Minibinder variants against an HTH crp-type domain-containing protein

The target was an HTH crp-type domain-containing protein from Desulfovibrionaceae.

Target sequence: MRSDRPHAKETSMPALPAARLSPFVTERELPFWQDILPLGERRFWHVHMPVFCPGEKSGGMHLVLSGSFRAVAFSRSGQQRTLWIMRAHSLIGEVSLLTDSAAIYLMECEDEGETVFFPRATLREKILPAHPEVGLSIMRILALKLRVQSEDSQAWNFMSARKRVGDFLLHRSGETGGPVRISHAELAEFLGLHRVTVTKAVTRLREAGLIECGEEGMIIRDPDRLEQEVRSAP

Starting minibinder, the first baseline: MSAAYIVLRMLFSKSKSQDQRSAIFLLAKKLLESLDDEQIELFFKFVEDPGSEEGKKFVESLSPEQKKILEELVEVLRE

Predicted structure:
């Protein structure tokens, strides 16, 4: 069944995931964080002020007290996409701090607010040894962010899967000159993708009129458009 | 703007306190909002080397009001 529909509700053209609300310290965890607030430094942030820029190494992490902040990624073409929105009791900079790496996203103040900044040495030498519940809170937040990023990575792989399936079909059809016979499971194994991801990619290519699927296998219906789809930037 | 954020990162790398960082941001934002793309690129060169030909061209391209903001920014950076 073809469902080619350019309406706002359907994401027939691959759409990037919407910005997510960052995980935050829960009400049950908050008293443990309140105990360590005196060990940090309060900081005020103006609208659009970067907390850190891409490539910057931060010497610590923040607990948001008020306002809001956004984590922004940039594409190669310079388009920006907000990945996370941080509000009260969200954490900022913990990933780069714990991995001792430079920031990969812009962290920018969206609504004026305050954070408490905890230097790396303070966190490592004073906070974590004496306040293990803060450490557990940080671990829970990291686990939640990892879960969300795994879900977003699957969505991104779906978009690139259209290109990889399309590329495979162009190459294989060029070798045989005819229908491409391969199961979705075999194609997924060949491309290193989950079967559901391949099935969705094949369905999208068929709905766009680029291929047909039948008893003889998959047939490319519009090779020029398929080649453009494969070669287009993400 | 990507170029504007690069300039801000360079300026922030020179700061030693949150108060200084805030002052730098407010002054740099005011200046950057008034610049065209060519001036922003010259500003980048000025931050790298104020005495360079491009740095001097940057200063020469500014209005009196913009020069006043730049002077305040430089004073904050000098400590």

Every structure described here, and every effect on binding, was computed with a structure prediction model; none was measured.

Variant 1. The substitutions were L8F on helix 1 and L26E on helix 2. Leu8 only grazed the target's Pro50, while Leu26 packed against the target's His46. For the L8F, L26E variant, predicted binding was weaker than the baseline's, so the baseline stayed. The model gave no trustworthy placement for either new side chain, leaving no contacts to compare. One plausible factor is that L26E exchanged a greasy side chain for a charged one, but the pair was not separated.

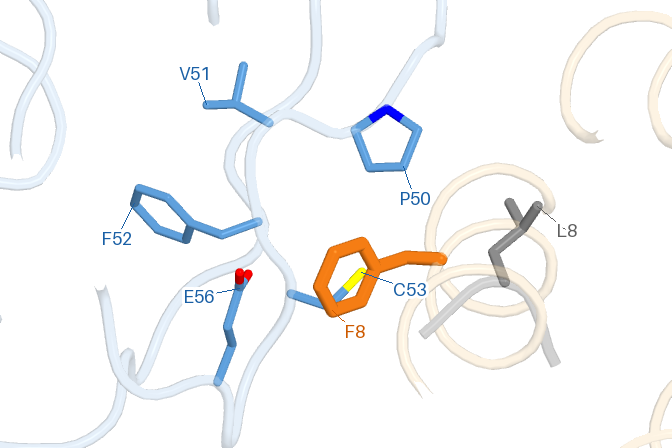
L8F on the binder, with the old side chain in gray, the new one in orange and target residues, including Pro50 and Cys53, in blue. The close-ups each come from a single predicted structure, whose polar contacts are dashed; the text goes by what most predictions agree on, which may be fewer bonds.

Variant 2. The binder was changed by Y5E on helix 1 and L26I on helix 2. Tyr5 lay against the target's Pro50 and Leu106 and hydrogen-bonded to its Glu108; Leu26 again sat on His46. The expected consequence for binding was impairment, and neither substitution was kept. No reliable pose emerged for the new residues. Glutamate lacks tyrosine's aromatic ring and would bring a negative charge towards Glu108, which may have contributed.

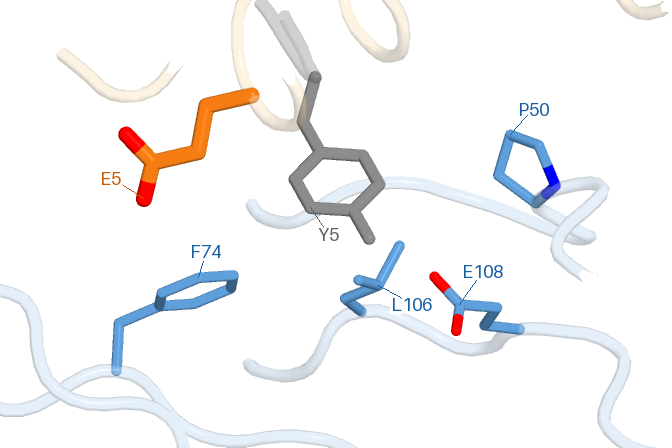
Y5E on the binder, shown with target residues Pro50, Phe74, Leu106 and Glu108.

Variant 3. Here Y5M was joined by K29N on helix 2. Tyr5 had the contacts just described, and Lys29 made only slight contact with the target's Val47 and His48. The Y5M, K29N variant was modelled as a weaker binder than the baseline, which was therefore retained. The new side chains could not be placed with confidence. Methionine is greasy enough for Pro50 and Leu106 but has no hydroxyl with which to replace the hydrogen bond to Glu108, a possible part of the loss.

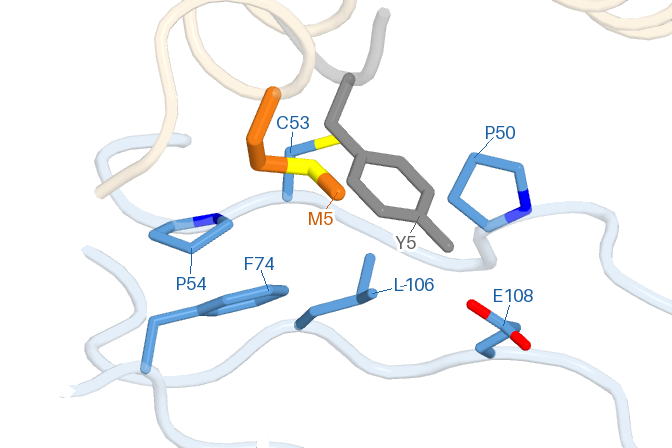
Y5M on the binder, shown with target residues Pro50, Phe74, Leu106 and Glu108.

Variant 4. Y5Q was combined with F25Y on helix 2. Tyr5 was unchanged in its role, and Phe25 packed against a run of target loop residues: His46, His48, Met49 and Pro50. The Y5Q, F25Y mutant was predicted to bind the target less avidly than the baseline, and the baseline carried on. Again there was no dependable pose to inspect. Glutamine is polar but not aromatic, so it could not reproduce Tyr5's ring; the added hydroxyl at position 25 may or may not have mattered.

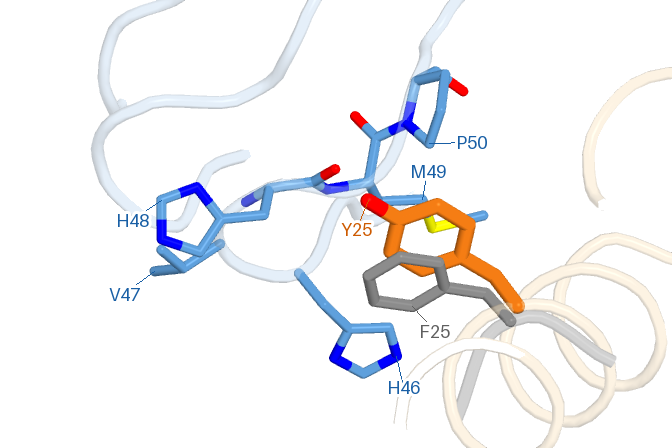
F25Y on the binder, with the variant laid onto the earlier design's pose near target residues His46, His48, Met49 and Pro50.

Variant 5. Two polar helix 2 residues were replaced, by Q18L and R21A. Gln18 packed on the target's Arg43 and Trp45 and hydrogen-bonded to the backbone of Phe44. Arg21 packed on Met49, hydrogen-bonded to the backbone of Val51 and formed a salt bridge with Glu56. With Q18L and R21A on the binder, computed affinity decreased relative to the baseline, which remained in place. The new contacts could not be read with confidence. Neither leucine nor alanine has a side chain able to make the hydrogen bonds or the salt bridge, which probably explains at least some of the loss.

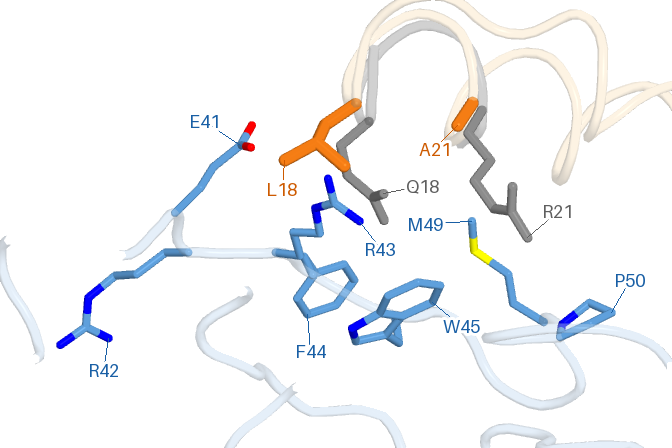
Q18L and R21A on the binder, with the variant laid onto the earlier design's pose near target residues Arg43, Phe44, Trp45 and Met49.

Variant 6. The substitutions were A4E on helix 1 and S22E on helix 2. Ala4 had no steady contact with the target, and Ser22 came only lightly against Phe44, His46 and Met49. The binder bearing A4E and S22E outperformed the baseline by a large margin in the predictions and became the new baseline. Glu22 now packed on His46 and hydrogen-bonded to it, and the binder's Phe12 gained contact with the target's Cys53. Glu4 still touched nothing steadily. The contacts point to Glu22, whose longer, acidic side chain could engage the histidine, although A4E was never tested alone.

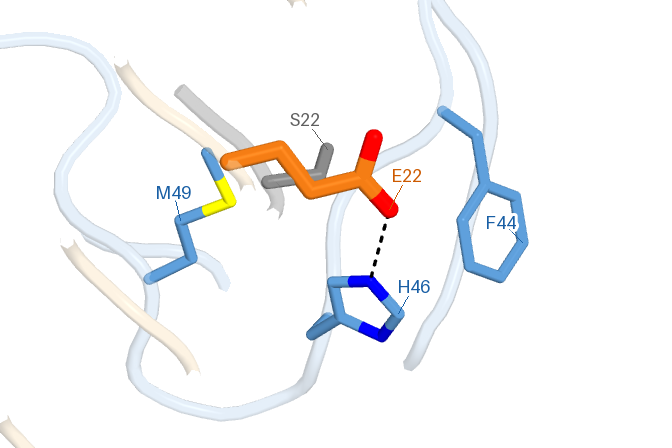
S22E on the binder, shown with target residues Phe44, His46 and Met49.

Variant 7. L32I on helix 2 and I40V on helix 3 both altered residues without steady target contact. For the L32I, I40V variant, binding was expected to be about on par with the baseline's, and the baseline was left as it was. Neither new side chain reached the target. Small changes among greasy side chains away from the interface would be expected to do little.

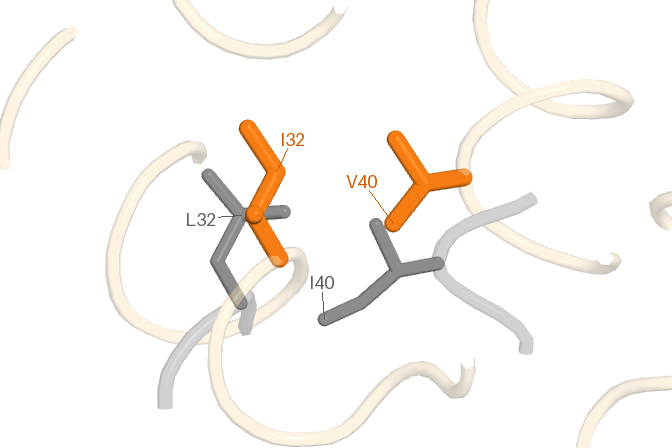
L32I and I40V on the binder, where no target residue is close enough to be drawn.

Variant 8. The binder was changed by R9Q on helix 1 and L26Y on helix 2. Arg9 packed on the target's Cys53 and Gly55 and hydrogen-bonded to the backbone of Pro54; Leu26 still rested on His46. What followed for predicted binding was impairment, and the baseline held. Gln9 kept contact with Cys53 and Gly55 and added Glu56, but the hydrogen bond to Pro54 was gone. Tyr26 lost steady contact with the target. Elsewhere, Glu22 gained Met49, while the binder's Met1 lost the target's Phe74. The missing hydrogen bond and the lost contact at position 26 are both candidate causes.

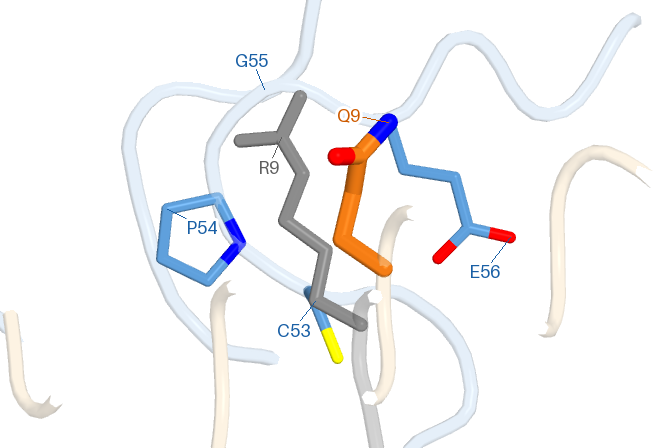
R9Q on the binder, shown with target residues Cys53, Pro54, Gly55 and Glu56.

Variant 9. F12L on helix 1 was paired with L26F on helix 2. Phe12 packed on the target's Pro50 and Cys53, and Leu26 on His46. The F12L, L26F variant was computed to be a far weaker binder than the baseline, so neither substitution went forward. No firm pose was available for the new residues. Leucine is smaller than phenylalanine and has no ring, so it may have filled the space by Pro50 and Cys53 less well.

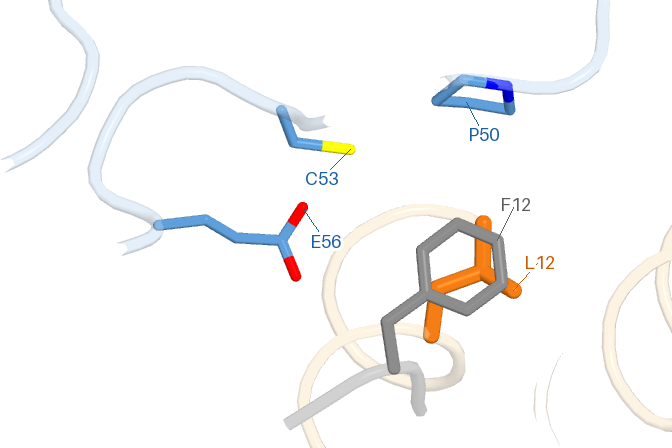
F12L on the binder, with the variant laid onto the earlier design's pose near target residues Pro50, Cys53 and Glu56.

Variant 10. Both substitutions, E22R and F25L, fell on helix 2. Glu22 packed on His46 and hydrogen-bonded to it, while Phe25 covered His46, His48, Met49 and Pro50. The E22R, F25L mutant was predicted to bind the target far less avidly than the baseline, which was kept. The model did not settle on a credible placement for either side chain. The pair reversed a charge beside His46 and removed an aromatic ring, and the result does not show which change cost more.

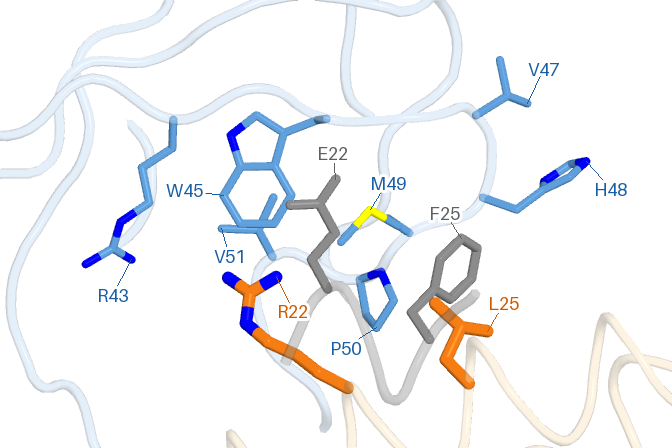
E22R and F25L on the binder, shown with target residues His48, Met49, Pro50 and Val51.

Variant 11. F12W and L26M revisited two positions. Phe12 still packed on Pro50 and Cys53, and Leu26 on His46. With F12W and L26M on the binder, predicted affinity was greatly decreased relative to the baseline, and the baseline stood. The new contacts could not be judged. Tryptophan is aromatic but bulkier than phenylalanine, so it may not have fitted the same space.

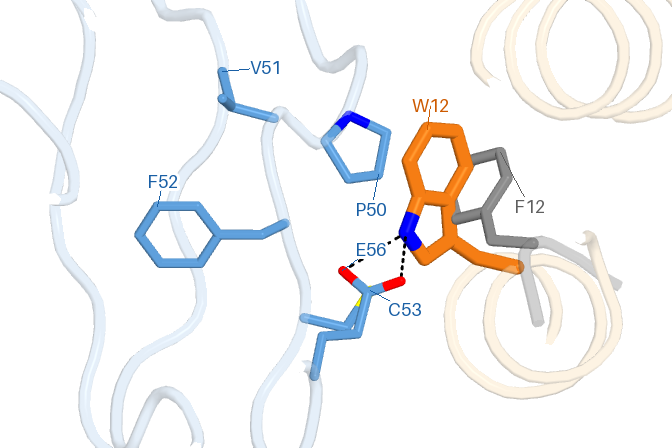
F12W on the binder, shown with target residues Pro50, Val51, Cys53 and Glu56.

Variant 12. M10V on helix 1 was combined with K29Y on helix 2. Met10 had no steady target contact, and Lys29 only brushed His48. The binder bearing M10V and K29Y was predicted to outperform the baseline and replaced it. Tyr29 now packed on His48, whereas Val10 still touched nothing steadily. An aromatic ring is a reasonable partner for a histidine, but any share due to M10V remains unknown.

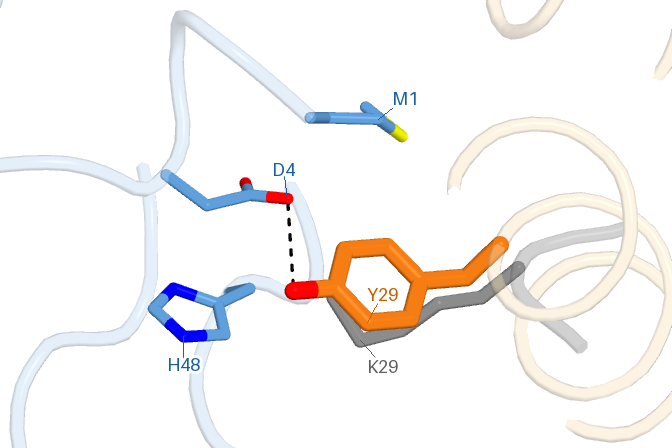
K29Y on the binder, shown with target residues Met1, Asp4 and His48.

Variant 13. S2L, in the loop before helix 1, was joined by R9W. Ser2 made slight contact with the target's Phe74; Arg9 packed on Cys53, Gly55 and Glu56 and hydrogen-bonded to the backbone of Pro54. For the S2L, R9W variant, binding was expected to be far weaker than the baseline's, and the baseline was unchanged. Leu2 packed on Phe74 and Gly78, and Trp9 on Cys53, Pro54 and Phe74. Tyr5 also gained packing on Glu108, and Phe25 on His46. Against that, Arg9's hydrogen bond disappeared, Arg21 lost Met49 and its hydrogen bond to the backbone of Val51, and the binder's Met1 lost Pro54. The added greasy contact apparently did not make up for the lost polar ones.

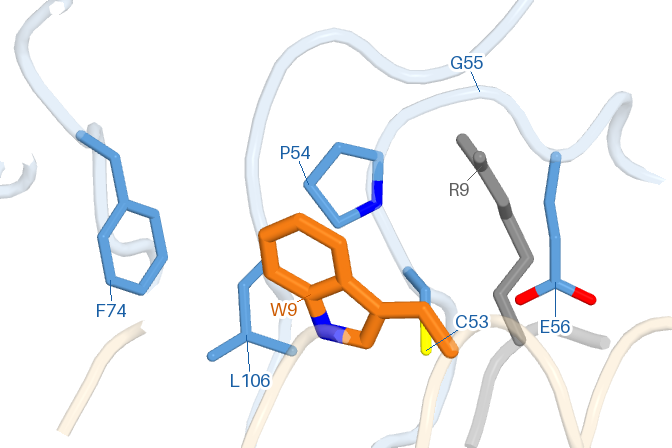
R9W on the binder, shown with target residues Cys53, Pro54, Glu56 and Phe74.

Variant 14. The binder was changed by Q18H and L32I, both on helix 2. Gln18 packed on Arg43 and Trp45 in this baseline, and Leu32 had no steady target contact. What followed for predicted binding was enhancement, and both substitutions were carried forward. His18 kept Arg43 and Trp45 and hydrogen-bonded to the backbone of Phe44. Leu8 now packed on Pro50, and Arg21 gained a hydrogen bond to the backbone of Pro50. Ile32 remained without steady contact. Histidine offers both a ring and a polar edge, which may suit this strand, though the two substitutions were not separated.

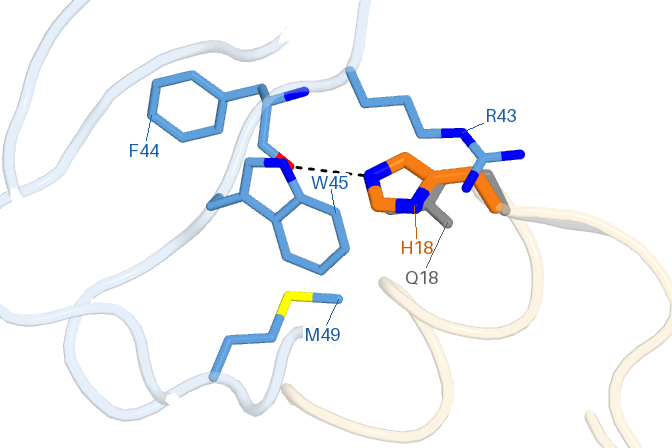
Q18H on the binder, shown with target residues Arg43, Phe44, Trp45 and Met49.

Variant 15. R9V was paired with L35H in a binder loop. Arg9 packed on Cys53 and Glu56 and hydrogen-bonded to the backbone of Pro54; Leu35 had no steady target contact. The R9V, L35H variant was modelled as a far weaker binder than the baseline, which was retained. Val9 kept only Cys53, His35 touched nothing steadily, and Tyr5 lost its packing on Phe74. Valine is short and uncharged, and its side chain cannot hydrogen-bond to Pro54's backbone, a likely contributor.

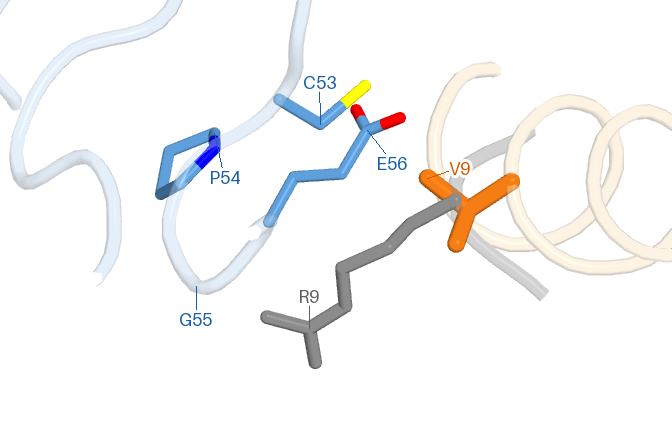
R9V on the binder, shown with target residues Cys53, Pro54, Gly55 and Glu56.

Variant 16. D19R on helix 2 was combined with I40V on helix 3. Neither Asp19 nor Ile40 had steady contact with the target. The D19R, I40V mutant was predicted to bind the target about as well as the baseline did, so the baseline was not replaced. Val40 packed on the target's Arg2, and Glu4 and Ile32 both gained its Met1, while Arg19 stayed clear of the target. The contacts do not explain why these gains brought no predicted benefit.

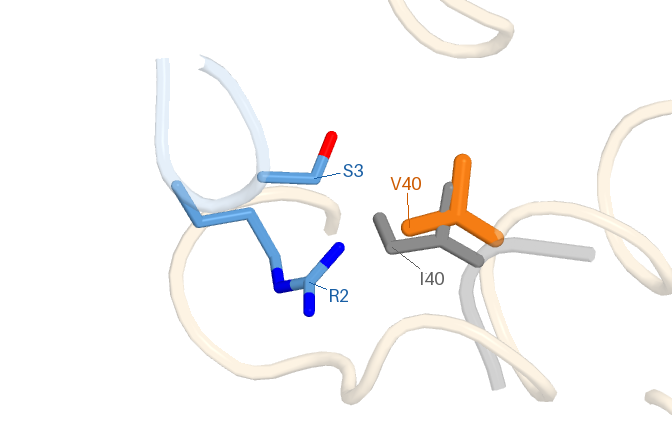
I40V on the binder, shown with target residues Arg2 and Ser3.

The best design overall was the baseline set by variant 14, predicted to bind far more strongly than the starting minibinder. It carried A4E, M10V, Q18H, S22E, K29Y and L32I.

Final sequence: MSAEYIVLRVLFSKSKSHDQREAIFLLAYKLIESLDDEQIELFFKFVEDPGSEEGKKFVESLSPEQKKILEELVEVLRE

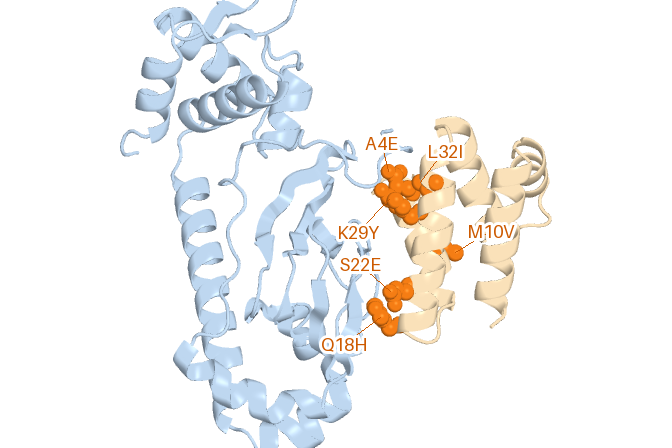
The whole final complex, with the target in pale blue, the binder in pale orange and the side chains that differ from the start as orange spheres.

What this target wants from a binder

The predictions favored a binder with two helices that match greasy and aromatic side chains to the target's loop while keeping polar partners at its edges. On helix 1, Tyr5 appeared valuable for combining a ring near Phe74 and Leu106 with a hydrogen bond to Glu108; glutamate, methionine and glutamine all accompanied losses. Phe12 was best left as phenylalanine beside Pro50 and Cys53, since variants with leucine or tryptophan fared far worse. Arg9 called for a long, basic side chain that reaches the backbone of Pro54, a bond missing with glutamine, tryptophan and valine alike.

On helix 2, position 18 favored a polar side chain, with histidine the best seen, and Arg21 was worth keeping for Glu56 and the loop backbone. An acidic residue at position 22 suited His46, and an aromatic one at position 29 suited His48. Phe25 and Leu26 were best kept, as no variant that changed either was predicted to improve binding. The main things to avoid were trading away these polar contacts for greasy bulk and placing a basic residue at position 22.

Because substitutions were always made in pairs, these lessons remain provisional for single positions, most of all Leu26, whose replacements always came with another change. Whether any of these designs truly binds is unknown.